# Mutating a minibinder against a Streptomyces collagen-like protein

Target, a collagen-like protein from unclassified Streptomyces: MALRGGPPRRLQNNPLGGILRDLDRRSRTTTRRKKPAPPEAIEGPRGPRGPRGEQGPPAVPSAGSVVETGDDGRAVWAYPERYEEAPVLTAVAMSERPAVVVLEDVQEGFAVVRVWQVRPDPVSGLACPVGSGVRVHVTARPARASG

Starting binder: GHFRYAAPGLRVEFSERTNTLAIENADGRSMAIRMRPEENPSLPDEPGAPRLRAIPSPQYSAIKNKTAVVSRDRIEVEYEYDGETYRFVAERVQ

Folding the sequences together gives this model.
């Protein structure tokens, strides 16, 4: 009775949010040097575009990365920031042989791509299996222009 | 299907099309991982909600032994970090 089960003192203390913050911080310090440039988008002399009527928050910016496919030819990419709707995604495989890249899933916060890659085959001469270990250059852009 | 869930401070999503689990914190930091059915489950889970296990990813290797039980109305996630095991439940939004 008292041992009804396992509640969840551990569950009340779920640190995953902080863990994700810590992992992102490490990633920034190793690869994303662009951030240090304060958005000199403050190119002041921009003149008074003003009338954005303060259109609300800025749109999520475009982003890019390189992801690597696993044994089934798929790679998943979590964007640095979530979009309001599924972004426009492009993907190009780094391959010395002909390769096809498919956008299998494109959501507001992540995408999954899959690669098939032409290879010689000792039985059939030529095959197009999934491309394992293939680097894919991916970009995401907002589907709707920022107002 | 694509399902969205919430837990305190977390947004959780699961895409059945690619068996992809995504979890985002309140600051917008996130992970997205591919899942597959667990090969040798110790015990059967609830009917119609098999346990899935994360396909290993170097990007999130500090969070170990990630598993999920996914149903339409809720998702249970378990993981290990720094030697401790954590489990939380997220409920379907809407």
């Amino acid at each position: 009775m008292a041992l009804r089960g396992g509640p969840p003192r551990r569950l009340q203390n779920n640190p995953l949010g902080g863990i994700l913050r810590d992992l992102d911080r490490r990633s920034r310090t190793t690869t994303r040097r662009k951030k240090p440039a304060p958005p000199e988008a403050i190119e002041g002399p921009r003149g008074p575009r003003g009338p954005r009527g303060e259109q609300g928050p800025p749109a999520v910016p475009s982003a890019g990365s390189v992801v690597e496919t696993g044994d089934d030819g798929r790679a998943v990419w979590a964007y640095p920031e979530r979009y309001e709707e599924a972004p426009v995604l492009t993907a190009v495989a780094m391959s010395e042989r002909p390769a096809v890249v498919v956008l299998e899933d494109v959501q507001e916060g992540f995408a999954v791509v899959r690669v098939w890659q032409v290879r010689p085959d000792p039985v059939s001469g030529l095959a197009c299996p999934v491309g394992s270990g293939v680097r894919v250059h991916v970009t995401a852009r907002p589907a709707r222009a920022s107002g | 299907g694509h399902f969205r869930y919430a837990a305190p401070g977390l947004r959780v999503e699961f895409s059945e099309r690619t068996n992809t689990l995504a979890i985002e914190n309140a600051d917008g930091r996130s992970m997205a991982i591919r899942m597959r059915p667990e090969e040798n489950p110790s015990l059967p889970d609830e009917p119609g909600a098999p346990r899935l296990r994360a396909i290993p990813s170097p990007q999130y290797s500090a969070i170990k032994n990630k598993t999920a039980v996914v149903s339409r109305d809720r998702i249970e996630v378990e993981y290990e970090y720094d030697g401790e095991t954590y489990r939380f439940v997220a409920e379907r939004v809407q």

Every structure and effect below is a computer prediction, with nothing measured in a lab.

## R29V

Binder R29 lies against target L20, R21 and D24, forming a salt bridge with D24 but sitting near positive R28. What does valine do here?

Result: Predicted binding is stronger, and R29V becomes the reference. V29 still touches L20 and D24. A compact hydrophobic group beside L20, with no repulsion from R28, may outweigh the lost salt bridge.

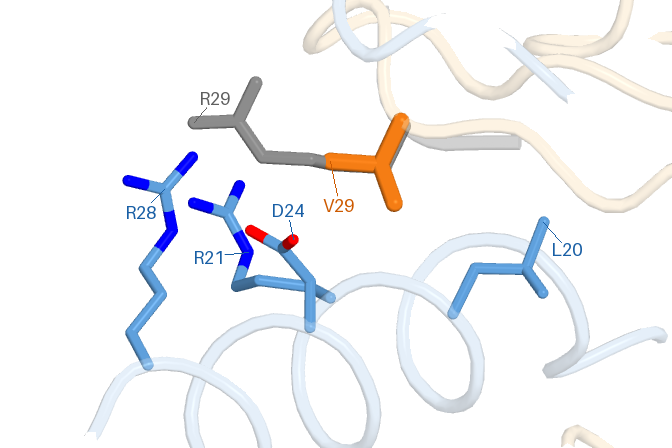
R29V with target L20, R21, D24 and R28; in close-ups the old side chain is gray, the new one orange and target residues blue. Each close-up shows one of several predicted models, with close polar atoms joined by dashes; some don't hold up in repeat predictions, and the text doesn't count them.

## E24Q

Binder E24 only grazes target R82. What if it becomes neutral glutamine?

Result: The variant ranks worse. Q24 rests against R82, but the binder moves and loses its links to target G17 and R21. The negative charge probably helps even without close contact.

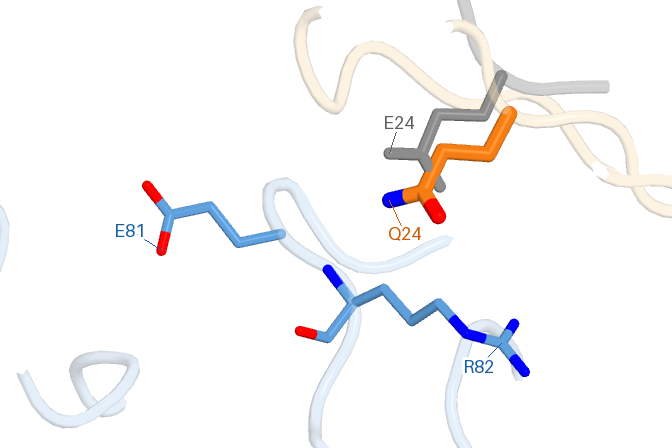
E24Q with target E81 and R82.

## R11N

Binder R11 leans on target R82, although both are positive. How does asparagine compare?

Result: It is predicted to bind more weakly. N11 makes no lasting target contact, so the long arginine's packing may be worth more than its repulsion costs.

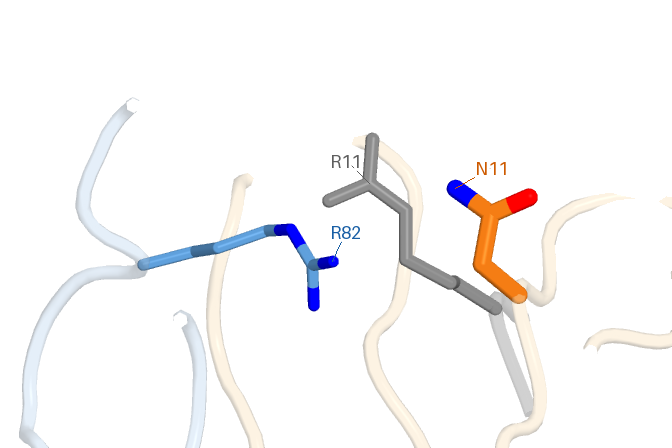
R11N with target R82.

## F88G

Binder F88 sits against target N14 and L16. What follows when glycine removes the side chain?

Result: Predicted binding is far weaker. G88 loses both contacts, the binder repositions, and salt bridges to target E108 and R21 disappear. The ring likely anchors this side of the interface.

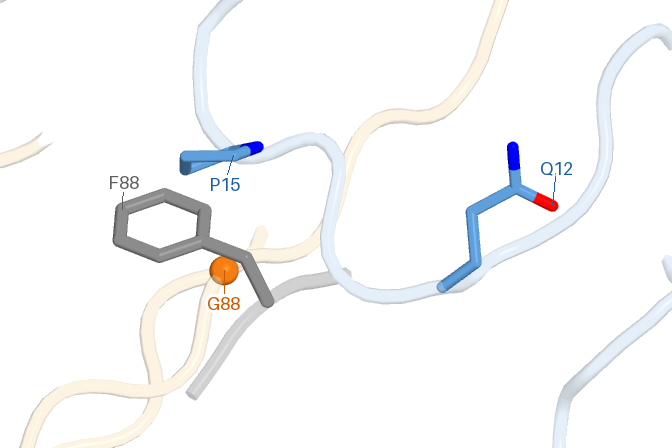
F88G with target Q12 and P15, the old binder overlaid on the new pose.

## F88H

Histidine offers a smaller, polar ring where binder F88 meets target N14 and L16. How does it fare?

Result: The variant ranks far worse, and its placement is too uncertain to read contacts. Together with glycine, this suggests a need for hydrophobic bulk.

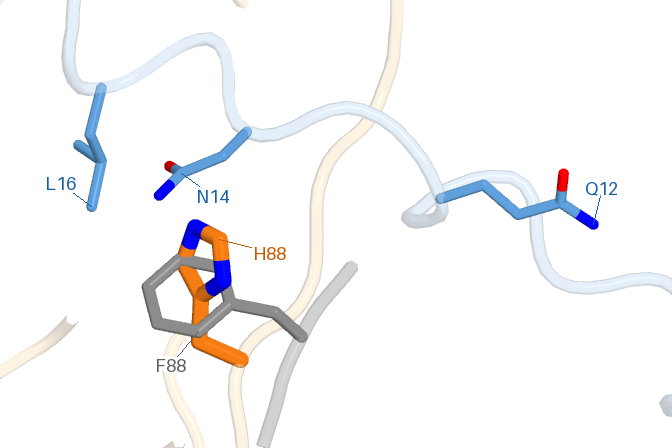
F88H with target Q12, N14 and L16.

## T18A

Binder T18, in a loop, touches target V112. What is the effect of trimming it to alanine?

Result: The mutation is predicted to weaken binding greatly, leaving no reliable arrangement of the complex. Threonine's branch may matter, as may its hydroxyl, which hydrogen-bonds to target D105 in the starting design.

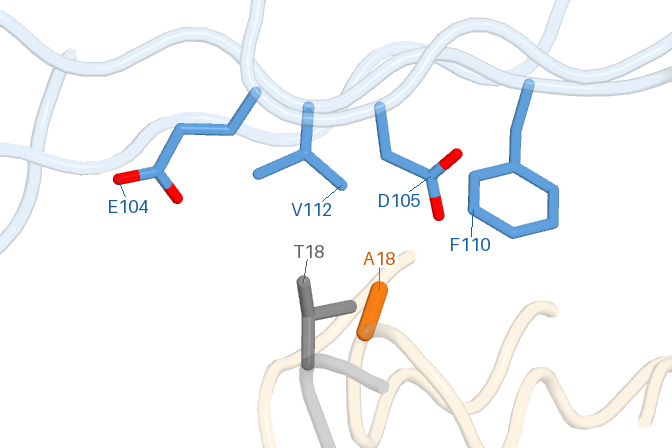
T18A with target E104, D105, F110 and V112.

## N25H

Binder N25 nestles against target G17 and hydrogen-bonds to its backbone. What happens with histidine?

Result: Predicted binding is much weaker. H25 still touches G17, but the hydrogen bond is gone and the binder shifts, losing contacts with target N14 and V112. The ring may fit poorly so near the backbone.

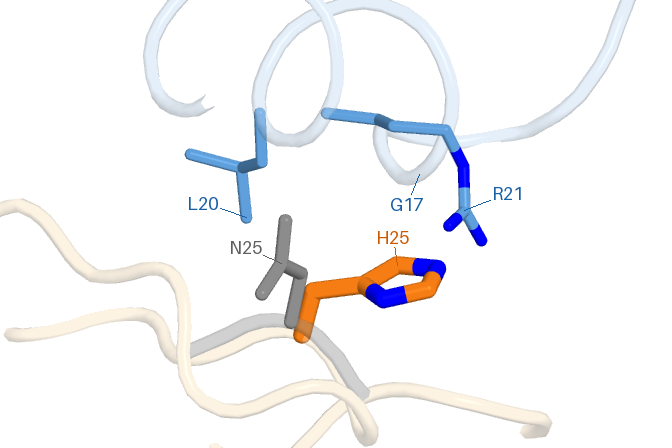
N25H with target G17, L20 and R21.

## I23V

Binder I23 contacts target L16. Does valine, one carbon smaller, change anything?

Result: This variant is predicted to bind more weakly. V23 still reaches L16, while binder F88 loses contact with target N14. Hydrophobic packing around L16 may loosen.

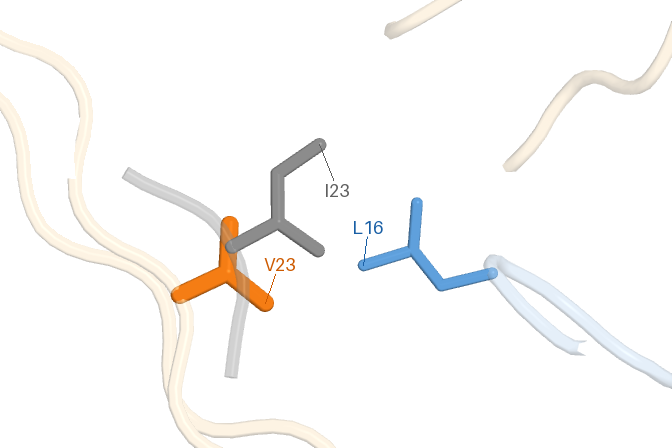
I23V with target L16.

## V29Y

Binder V29 touches target L20 and D24. What does the larger tyrosine bring?

Result: It ranks far worse. Y29 adds contact with target R21, but the binder settles differently and its R34 leaves target V112. Since valine also outranks arginine, this site seems to prefer a compact side chain.

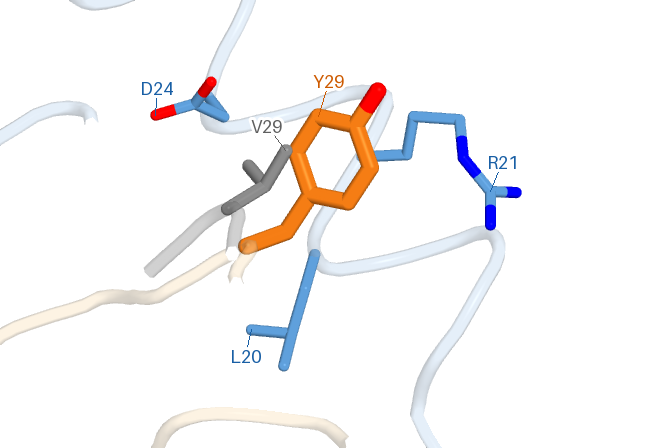
V29Y with target L20, R21 and D24.

## Y86D

Binder Y86 lies against target P15. How does aspartate perform there?

Result: Predicted binding is weaker. D86 has no persistent target contact, and the binder moves, losing hydrogen bonds to target N14 and G17. An aromatic face likely suits proline better than a short acid does.

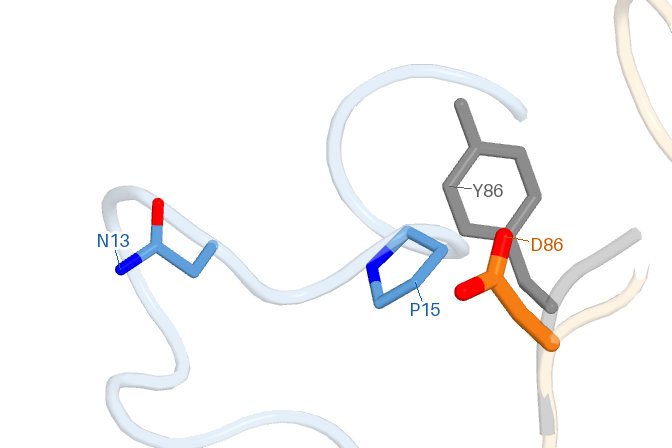
Y86D with target N13 and P15.

## R17T

Binder R17 reaches from a loop to touch target D105 and hydrogen-bond to the backbone of E104. What changes with threonine?

Result: The variant ranks worse. T17 keeps the D105 contact without the hydrogen bond. Arginine's reach and charge probably suit this acidic patch.

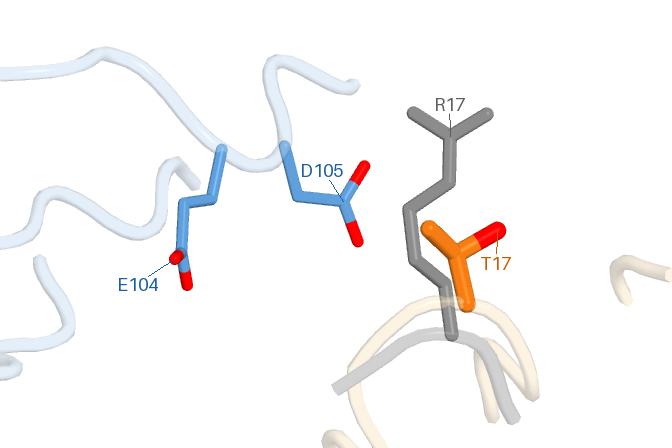
R17T with target E104 and D105.

## A62V

Binder A62, also in a loop, just brushes target L23. What does valine's extra bulk do?

Result: It is predicted to weaken binding. V62 only skims target I19, and binder I63 loses contact with L23. The larger group may disturb its neighbor's packing.

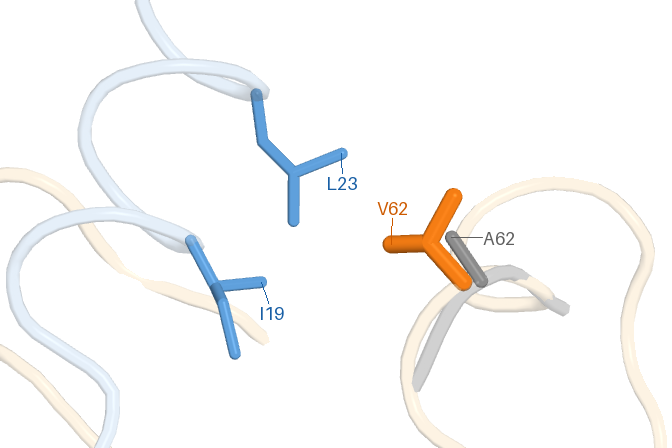
A62V with target I19 and L23.

## I33L

Binder I33 makes marginal contact with target V76. How does its isomer leucine compare?

Result: Predicted binding is weaker. L33 meets V76 just as lightly, so the contacts do not explain the difference.

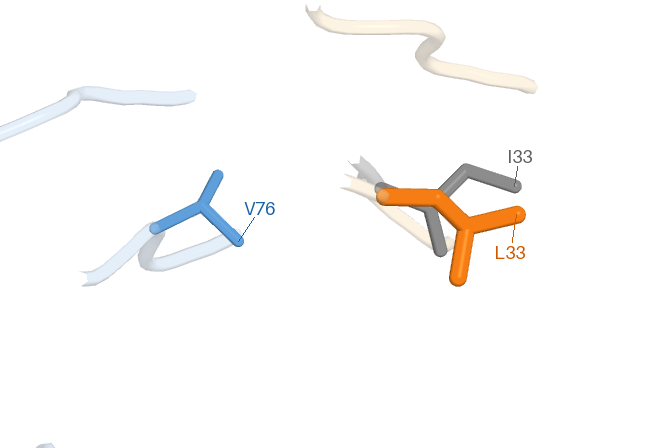
I33L with target V76.

## E24R

Binder E24 sits at the fringe of target R82. What comes of reversing its charge with arginine?

Result: The variant is predicted to bind far more weakly. R24 hydrogen-bonds to the backbone of target Y79 and P80, but the binder shifts, losing its R4 salt bridge to target E108 and its R11 contact with R82. From acidic to neutral to basic, the trend suggests that R82 favors a negative neighbor.

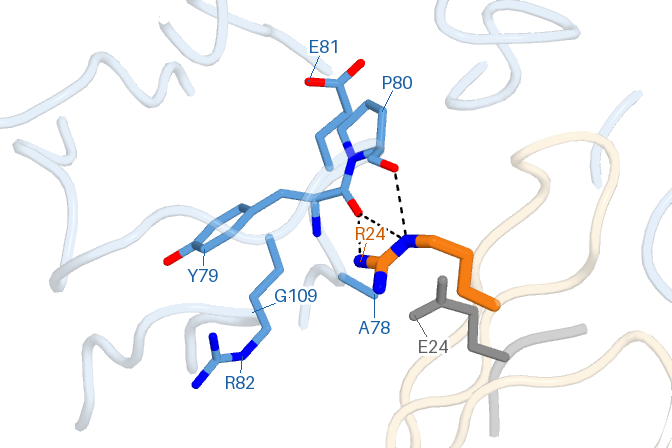
E24R with target A78, Y79, P80, E81, R82 and G109.

## R34Y

Binder R34 forms a salt bridge with target D72 and lies along V76, V112 and the similarly charged R74. What does tyrosine do in its place?

Result: It ranks far worse, and no dependable binding arrangement emerges. Tyrosine cannot form the salt bridge, and its rigid ring may fit less well than a flexible chain.

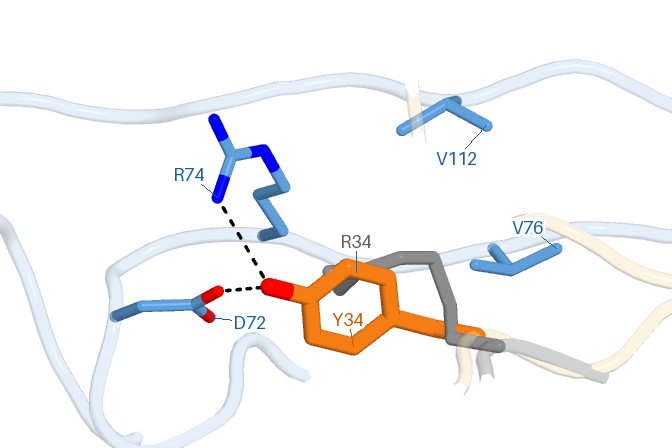
R34Y with target D72, R74, V76 and V112.

## N25L

Binder N25 hydrogen-bonds to the backbone of target G17. What about leucine, similar in shape but nonpolar?

Result: Predicted binding is much weaker. L25 touches G17 but cannot make the bond, and binder F88 loses contact with target L16. As with histidine, the outcome suggests that a small amide suits this spot.

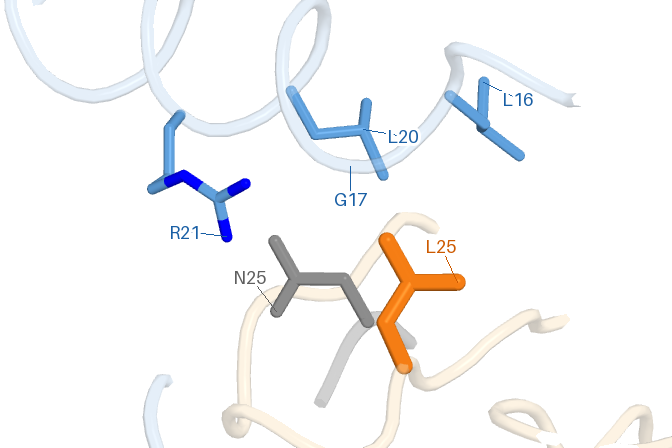
N25L with target L16, G17, L20 and R21.

## A22F

Binder A22 sits against target F110. What happens when it grows to phenylalanine?

Result: The variant is predicted to bind more tightly, and A22F joins R29V in the reference. F22 covers target G109 as well as F110, probably burying more surface. The gain comes despite binder N25 losing its G17 contact and hydrogen bond, so that bond is not indispensable.

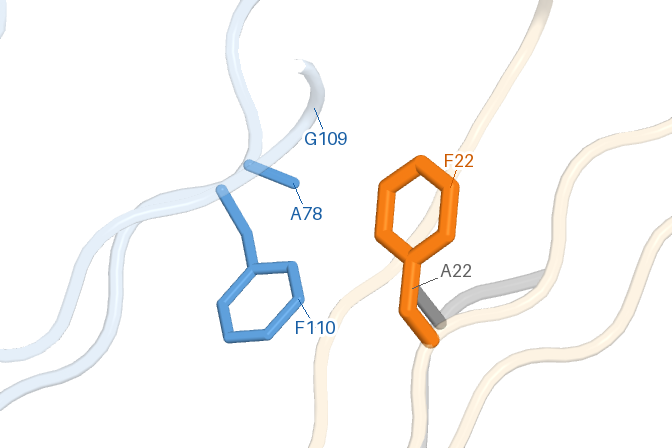
A22F with target A78, G109 and F110.

## P50R

Binder P50, in a strand, has no consistent target contact. What is the effect of arginine?

Result: It ranks better, and P50R is carried forward. R50 also stays clear of the target, but binder N25 regains its hydrogen bond to G17 and binder E24 meets target R82. The effect seems indirect, perhaps through the binder's own fold.

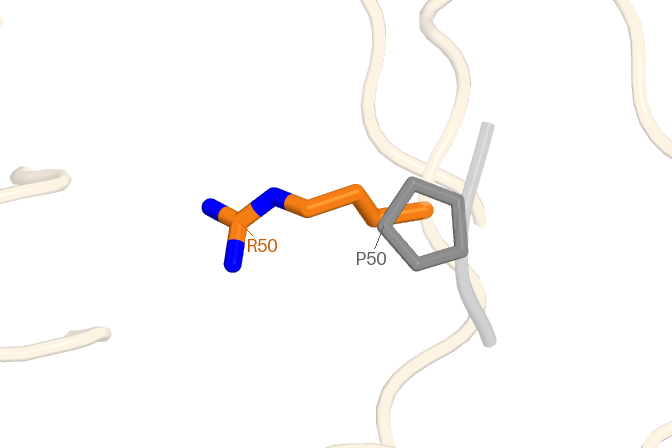
P50R, with no target residue near enough to draw.

## What the target wants from a binder

The best design combines R29V, A22F and P50R. It ranks far better than the start and has a confidently predicted interface.

Final binder: GHFRYAAPGLRVEFSERTNTLFIENADGVSMAIRMRPEENPSLPDEPGARRLRAIPSPQYSAIKNKTAVVSRDRIEVEYEYDGETYRFVAERVQ

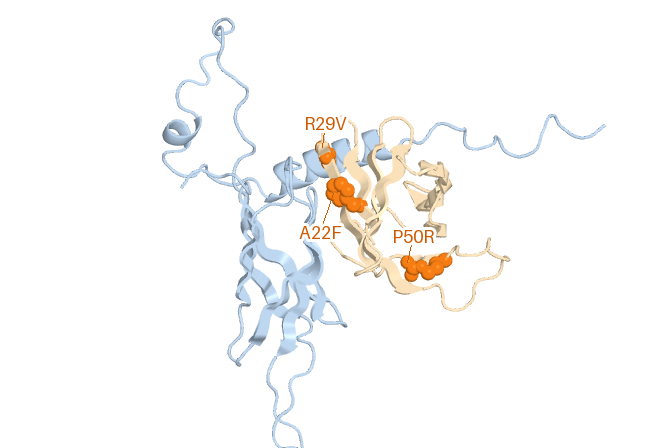
The final complex, with the target pale blue, the binder pale orange and side chains that differ from the start as orange spheres.

Around the target's helix and the loop before it, the predictions favor well-fitted hydrophobic groups: binder I23 and F88 against L16, Y86 against P15, and compact V29 against L20. The target's G17 backbone is best met by the small amide of binder N25.

On the target's strands, they favor an aromatic ring at binder position 22 over F110, threonine at 18 beside D105 and V112, and arginine at 34 to pair with D72. Near target R82, binder position 24 does best as an acid, while arginine at 11 outranks asparagine despite the like charges. Binder positions 17 and 50 also favor arginine, though neither contacts the target steadily in the final model.

The predictions argue against shrinking binder residues 18, 23, 86 or 88, adding bulk at 29 or 62, putting histidine or leucine at 25, and placing a positive charge at 24. Extra contacts at one position can come with a worse rank when the binder shifts and gives up others.